Client: The target is a KTSC domain-containing protein from Sphingosinithalassobacter: MGRLKMPLSLSDIRNVTFYKRIDPQAELLCCEVEMRGRRYFFHERSQIWSRLIRQLETLPGFRRDWRALLAKARGAGRRMVAFERSA

The starting nanobody, numbered sequentially along its chain, is: QVQLVESGGGLAKPGGSLRLSCVATGTLISSYSSGWYRQAPGKDRELVAEIFAEGVKYYADSVKGRFTISRDDAKNAVYLQMSDLKSEDTAVYYCNIARILLGVAFGDDDDYWGQGTRVTVSS

Predicted complex (target, then binder):
Amino acid sequence: MGRLKMPLSLSDIRNVTFYKRIDPQAELLCCEVEMRGRRYFFHERSQIWSRLIRQLETLPGFRRDWRALLAKARGAGRRMVAFERSA
Amino acid sequence: QVQLVESGGGLAKPGGSLRLSCVATGTLISSYSSGWYRQAPGKDRELVAEIFAEGVKYYADSVKGRFTISRDDAKNAVYLQMSDLKSEDTAVYYCNIARILLGVAFGDDDDYWGQGTRVTVSS
């Protein structure tokens, strides 16, 4: 079975969560996107990171202050839900 | 093969206007984010404006209020209307279409670039 690459579709996004992960050398900003029952993972060093953020920030109700909110989060595996689609 | 053909660059005076056009063949731009980047000598390429597949528009702060991006799906084209041009707008402008692809490690893209059109703004 061949795997087909699927384009990101903003209308299908259910959740966007940011978190920090300790990479061997430094903290790494990461993003989890839930779409069509699957979760997709991205990190800030990806070549598509800036384009991803620009698209996500257009979602209705997206927390554009997510960086500041993530910086305030406490505990291991700090997470910030920037977007969640109701129903 | 996907091809992007740019046009509309040239010389303008400060305060003037230019309209850049980019016509795509080999794919339908309606499924892509379409946009314009620019690169001035000695500087990194930077995003100027982008229109997403769903039609939402994004502008760099430096051009907001002066430039307008639009897309014509029937002509398979993306446009940049440049108004109130300034000398700092001098650059080679590149048309780009891209889409983020899922199901590959850490996100990848399917993207294509034009060869660029030169815009010079001088008194």

Consultant: All structures and binding effects here are model predictions, and experiments might show otherwise.

Client: The first round is L102->M in the binder's CDR3. The leucine makes a backbone hydrogen bond with target M6 and rests against M6, P7, L8, M35 and Y40. What happens?

Consultant: Predicted affinity is about the same, so the starting design remains the incumbent. Methionine keeps the backbone bond and trades target P7 for V33 and F42, while binder D108 gains a salt bridge to target K5. This hydrophobic patch seems to accept either aliphatic side chain.

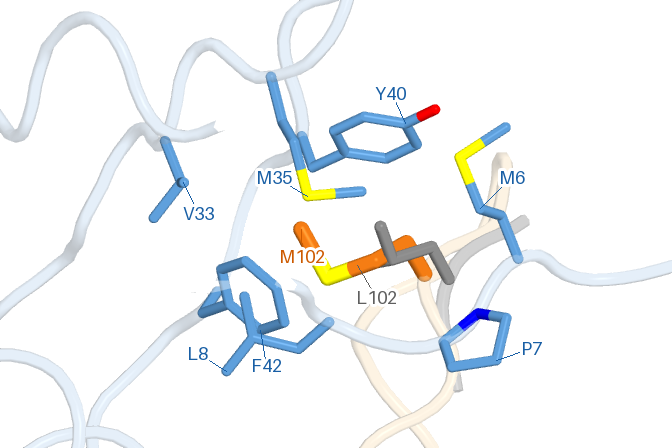
L102->M is shown near target M6, L8, M35 and Y40, with the old side chain gray, the new one orange and target residues blue. The close-ups each come from a single predicted structure, whose polar contacts are dashed; only those that persist from model to model count as bonds in the text.

Client: What about E54->W with N96->E? Binder E54 touches target L10 and hydrogen-bonds to its backbone, while N96 hydrogen-bonds to target R51.

Consultant: Predicted affinity decreases sharply. The model cannot place this variant reliably, so contacts offer no explanation, and neither mutation can be blamed alone.

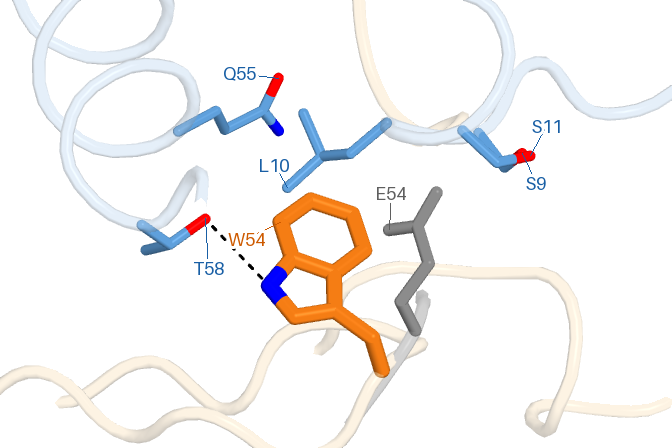
E54->W is shown near target S9, L10, S11, Q55 and T58.

Client: And E54->I by itself, at that same contact with target L10?

Consultant: Expected affinity is essentially unchanged, and the incumbent keeps E54. Isoleucine still touches L10 without the hydrogen bond, suggesting that the bond is dispensable.

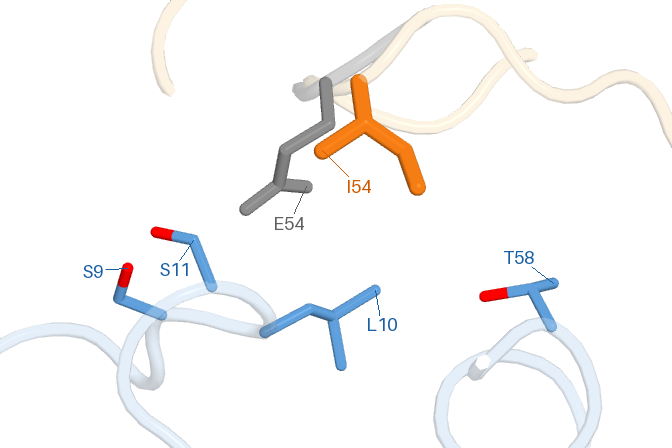
E54->I is shown with target S9, L10, S11 and T58.

Client: Next come Y58->I, F106->W and D111->E. Binder Y58 lies against target R54, F106 meets target H43, and D111 has no lasting contact.

Consultant: Together they are expected to enhance affinity, and this becomes the incumbent. I58 still touches target R54, though binder F52 no longer does. W106 spreads across target F41, F42 and H43 and pairs its backbone with F41, while E111 forms a salt bridge with target R51. The broader ring and longer acid may both help, but their effects are not separated.

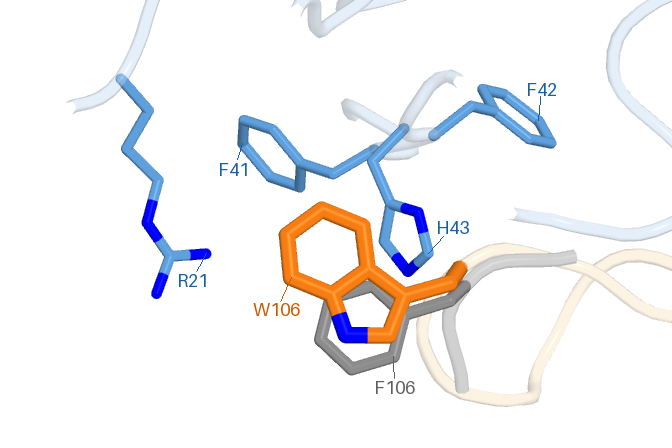
F106->W is shown with target R21, F41, F42 and H43.

Client: How does L102->W fare? In the incumbent, the leucine sits among target M6, P7, L8, M35, Y40 and F42.

Consultant: The variant is far less likely to bind, by the model, and has no dependable bound structure. Since methionine is tolerated, the rigid, bulky indole probably exceeds the available space.

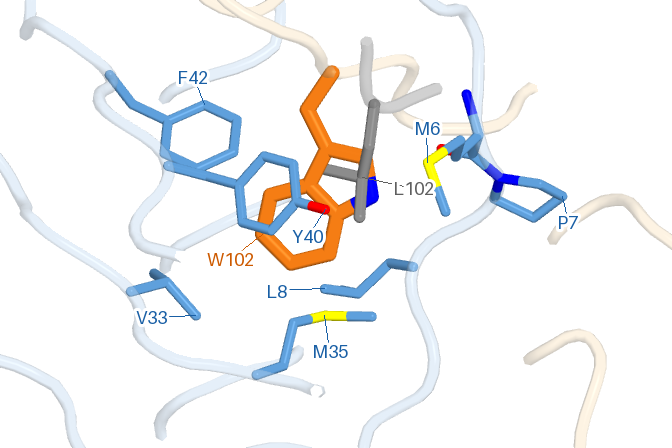
L102->W is shown among target M6, L8, M35, Y40 and F42.

Client: Suppose L102->F, in that same patch, comes with E50->L and V104->F. Binder E50 has a salt bridge to target R54, and V104 touches target K5.

Consultant: That is expected to reduce affinity greatly, and no trustworthy arrangement emerges. Removing a charge partner or crowding the loop with rings could each be responsible.

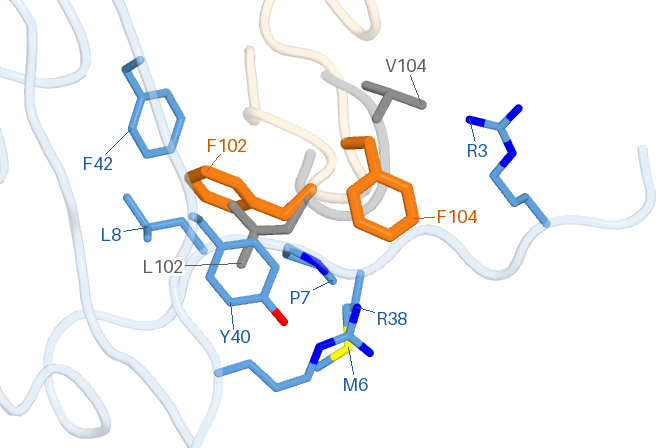
L102->F and V104->F are overlaid on the incumbent's pose near target R3, M6, R38 and Y40.

Client: What of R99->H, L102->K and D109->E? Binder R99 touches target P7, L102 occupies the hydrophobic patch, and D109 touches target I48 and hydrogen-bonds to Q47.

Consultant: Predicted affinity falls steeply, with no reliable placement. Burying lysine's charge among nonpolar groups is a plausible cost, although the other mutations may contribute.

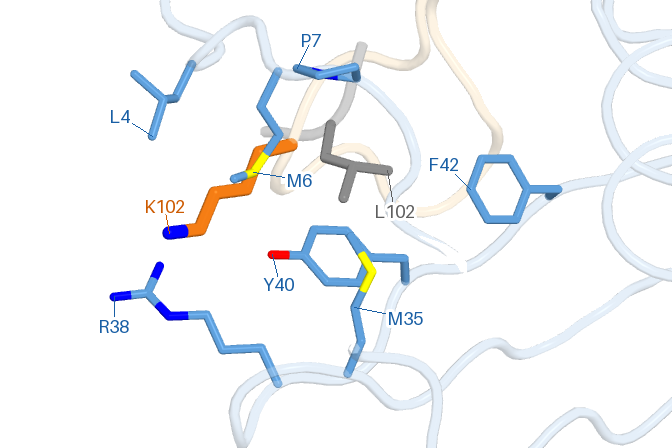
L102->K is shown near target M6, M35, R38, Y40 and F42.

Client: In CDR2, V56 rests against target T58. What does V56->M do?

Consultant: It is expected to reduce affinity, so valine stays. Methionine also touches T58, and the contacts do not explain the loss. A compact side chain may simply cost less to hold in place.

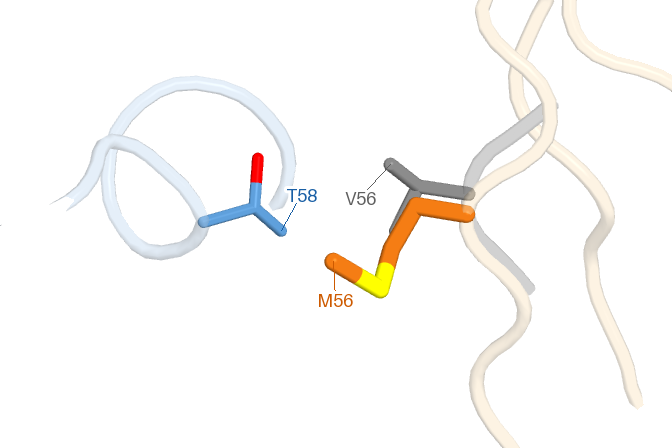
V56->M is shown beside target T58.

Client: And A98->Y in CDR3, where alanine touches target R51?

Consultant: Predicted affinity increases, and Y98 joins the incumbent. Tyrosine keeps the R51 contact and adds a hydrogen bond to target Q55. Elsewhere, the W106 backbone gains a bond to target S46, while binder I58 and I100 ease away from target R54 and I48, respectively. A ring with a polar tip likely suits this helix because it can lie along arginine while reaching glutamine.

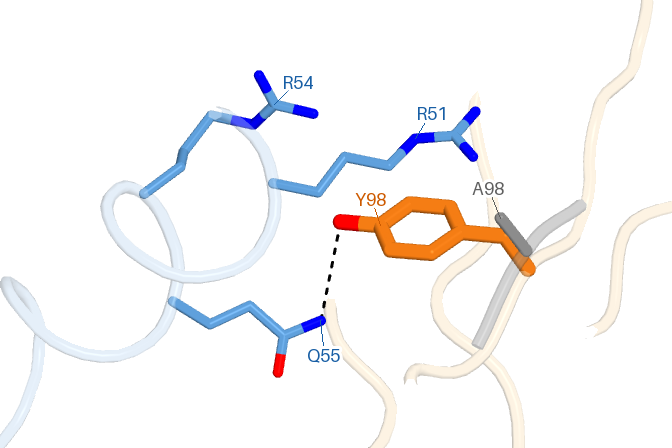
A98->Y is shown with target R51, R54 and Q55.

Client: L102->M now returns on this incumbent, whose leucine contacts target M6, L8, M35, Y40 and F42. What is the result?

Consultant: Modelled affinity again holds level, and leucine stays. Methionine preserves those contacts and the backbone bond, and adds target V33. Touching more residues does not necessarily improve a design.

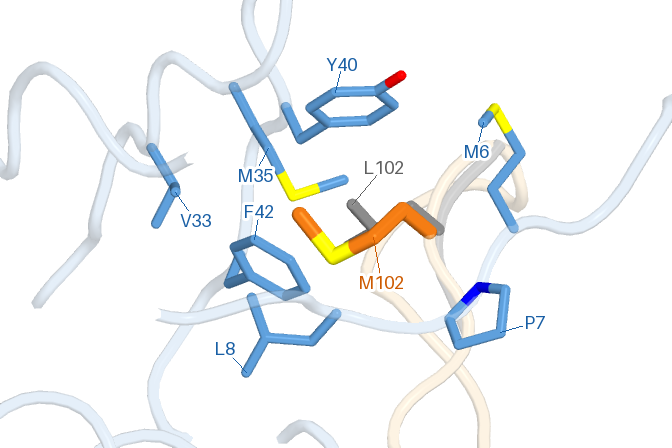
L102->M is shown among target M6, L8, V33, M35, Y40 and F42.

Client: Consider Y98->V, I100->A and D109->G. Binder Y98 engages target R51 and Q55. I100 pairs backbones with target L8 and touches L8, R51 and L52. D109 meets target I48 and forms a salt bridge with R51.

Consultant: By the model, this variant is much less likely to bind, and its position is uncertain. Every side chain shrinks, probably stripping away packing and polar bonds together.

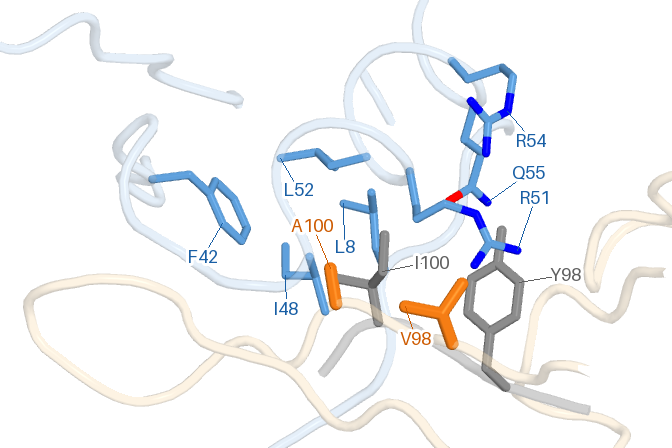
I100->A and Y98->V are shown near target L8, R51, L52 and Q55.

Client: What about I58->P? That isoleucine now only grazes target R54.

Consultant: Predicted affinity hardly moves, so the incumbent stands. Proline makes no persistent contact, while binder Y37 gains a hydrogen bond to target R51. Position 58 appears to contribute little here.

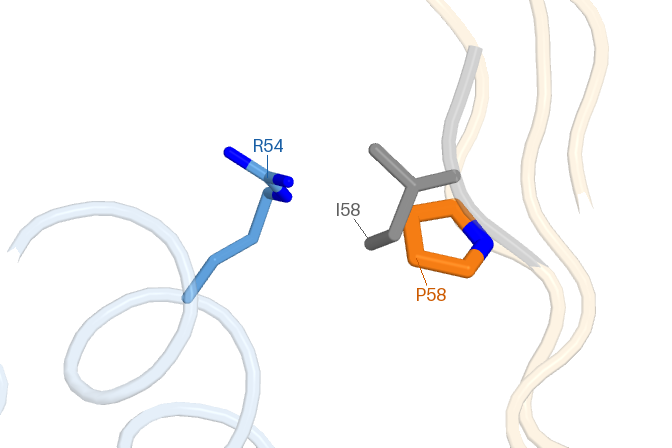
I58->P is shown beside target R54.

Client: This round pairs F52->M with E111->N. Binder F52 lies against target R54, Q55 and T58, and E111 has its salt bridge to target R51.

Consultant: The pair is expected to enhance affinity, and both are carried forward. M52 keeps the same partners, and N111 hydrogen-bonds to R51. Framework Y37 bonds to target R51 and R54, and I58 regains R54, although R51 loses its contact with binder I100 and its salt bridge with D109. A flexible methionine and a neutral amide may let the arginines settle differently, but neither earns the credit alone.

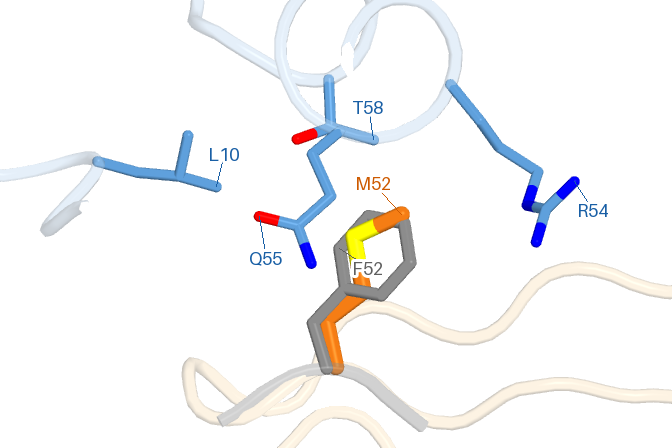
F52->M is shown with target L10, R54, Q55 and T58.

Client: Binder D108 forms a salt bridge with target K5. How does D108->E compare?

Consultant: Predicted affinity decreases, so aspartate stays. The K5 bridge survives and binder D109 regains its bridge to target R51, but W106 loses its backbone bond with target F41. The longer side chain may shift the loop away from that strand.

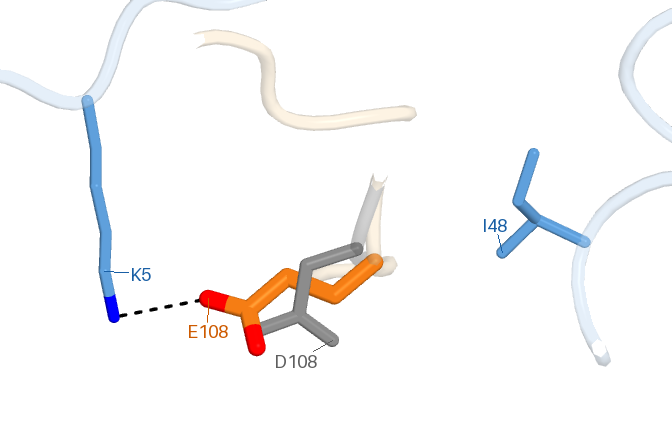
D108->E is shown near target K5 and I48.

Client: And N96->W with N111->D? Both asparagines hydrogen-bond to target R51.

Consultant: They are expected to reduce affinity substantially. W96 lies against R51, D111 and D109 form salt bridges with it, and I100 touches it again. However, binder Y37 loses its bonds to target R51 and R54. The pair may disrupt a polar network that extra charge pairing cannot replace.

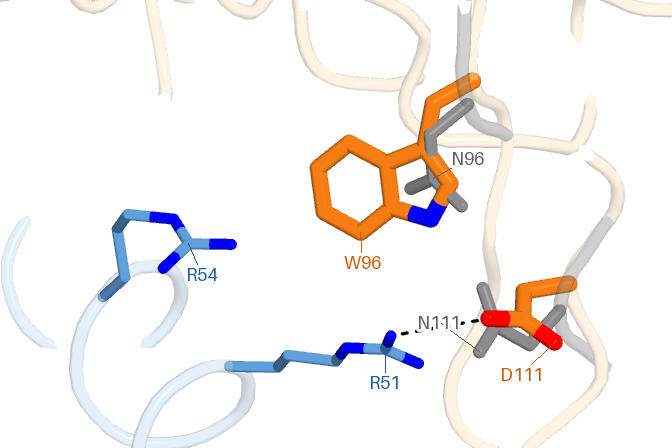
N96->W and N111->D are shown with target R51 and R54.

Client: What follows from Y98->E and I100->F? The tyrosine contacts target R51 and Q55, and the isoleucine sits against target L8 and L52.

Consultant: Computed affinity drops heavily, leaving no credible complex to inspect. Losing tyrosine's ring or forcing a wider residue against L8 could account for it.

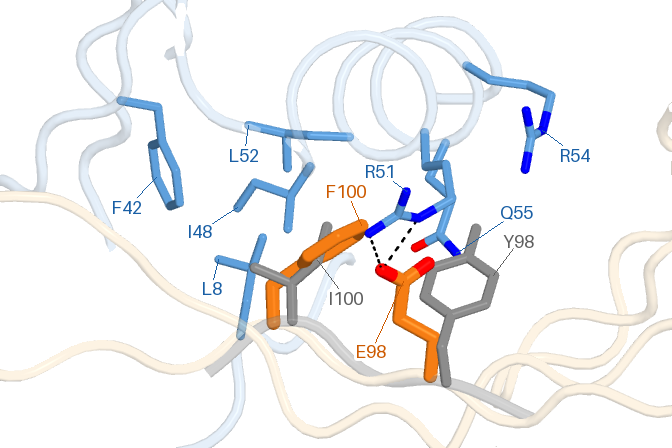
I100->F and Y98->E are shown near target L8, R51, L52 and Q55.

Client: How about N96->G, L101->Q and G107->D? Binder N96 bonds to target R51, L101 touches target K5 and P7, and G107 brushes target F41, F42 and I48.

Consultant: Binding is far less likely, by the model, so the incumbent stands. No convincing pose results. A lost hydrogen bond, weaker hydrophobic packing or crowding where glycine sat are all possible causes.

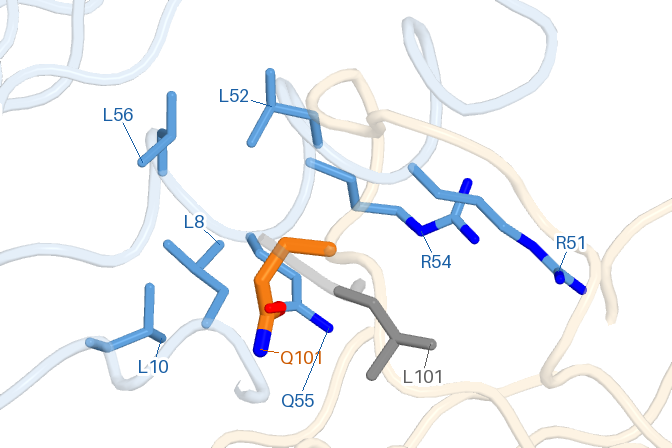
L101->Q is overlaid on the incumbent's pose, with target L8, L10, R51, L52 and Q55 drawn.

Client: Which design is best overall?

Consultant: It carries F52->M, Y58->I, A98->Y, F106->W and D111->N relative to the start. Its predicted affinity is much higher, with moderate confidence in the modelled interface. Its sequence is: QVQLVESGGGLAKPGGSLRLSCVATGTLISSYSSGWYRQAPGKDRELVAEIMAEGVKIYADSVKGRFTISRDDAKNAVYLQMSDLKSEDTAVYYCNIYRILLGVAWGDDDNYWGQGTRVTVSS

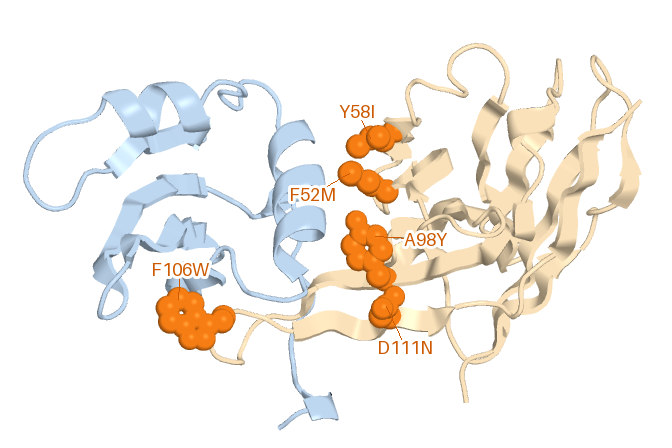
The whole final complex shows the target in pale blue, the binder in pale orange and side chains that differ from the start as orange spheres.

Client: What does this target want from a binder?

Consultant: Along the target helix bearing R51, R54, Q55 and T58, the predictions favor packing combined with hydrogen bonds. Binder Y98 has the clearest support, since its gain comes from a lone mutation. Y37, N96 and N111 supply neutral polar partners for the arginines, E50 supplies a salt bridge, and compact V56 is preferred to methionine. M52, N111 and W106, which lies along target F41 to H43, are supported only in combinations.

Near target M6 and L8, the predictions favor backbone pairing with aliphatic side chains: isoleucine at binder position 100, and leucine or methionine at 102. Facing target K5, they prefer the shorter acid, D108. Binder positions 54 and 58 tolerate some change.

They disfavor tryptophan at 102 and, less certainly because those mutations come in groups, phenylalanine or lysine there, resizing I100 or replacing N96. Overall, they favor side chains that fit and preserve the surrounding hydrogen bonds over added bulk or extra salt bridges.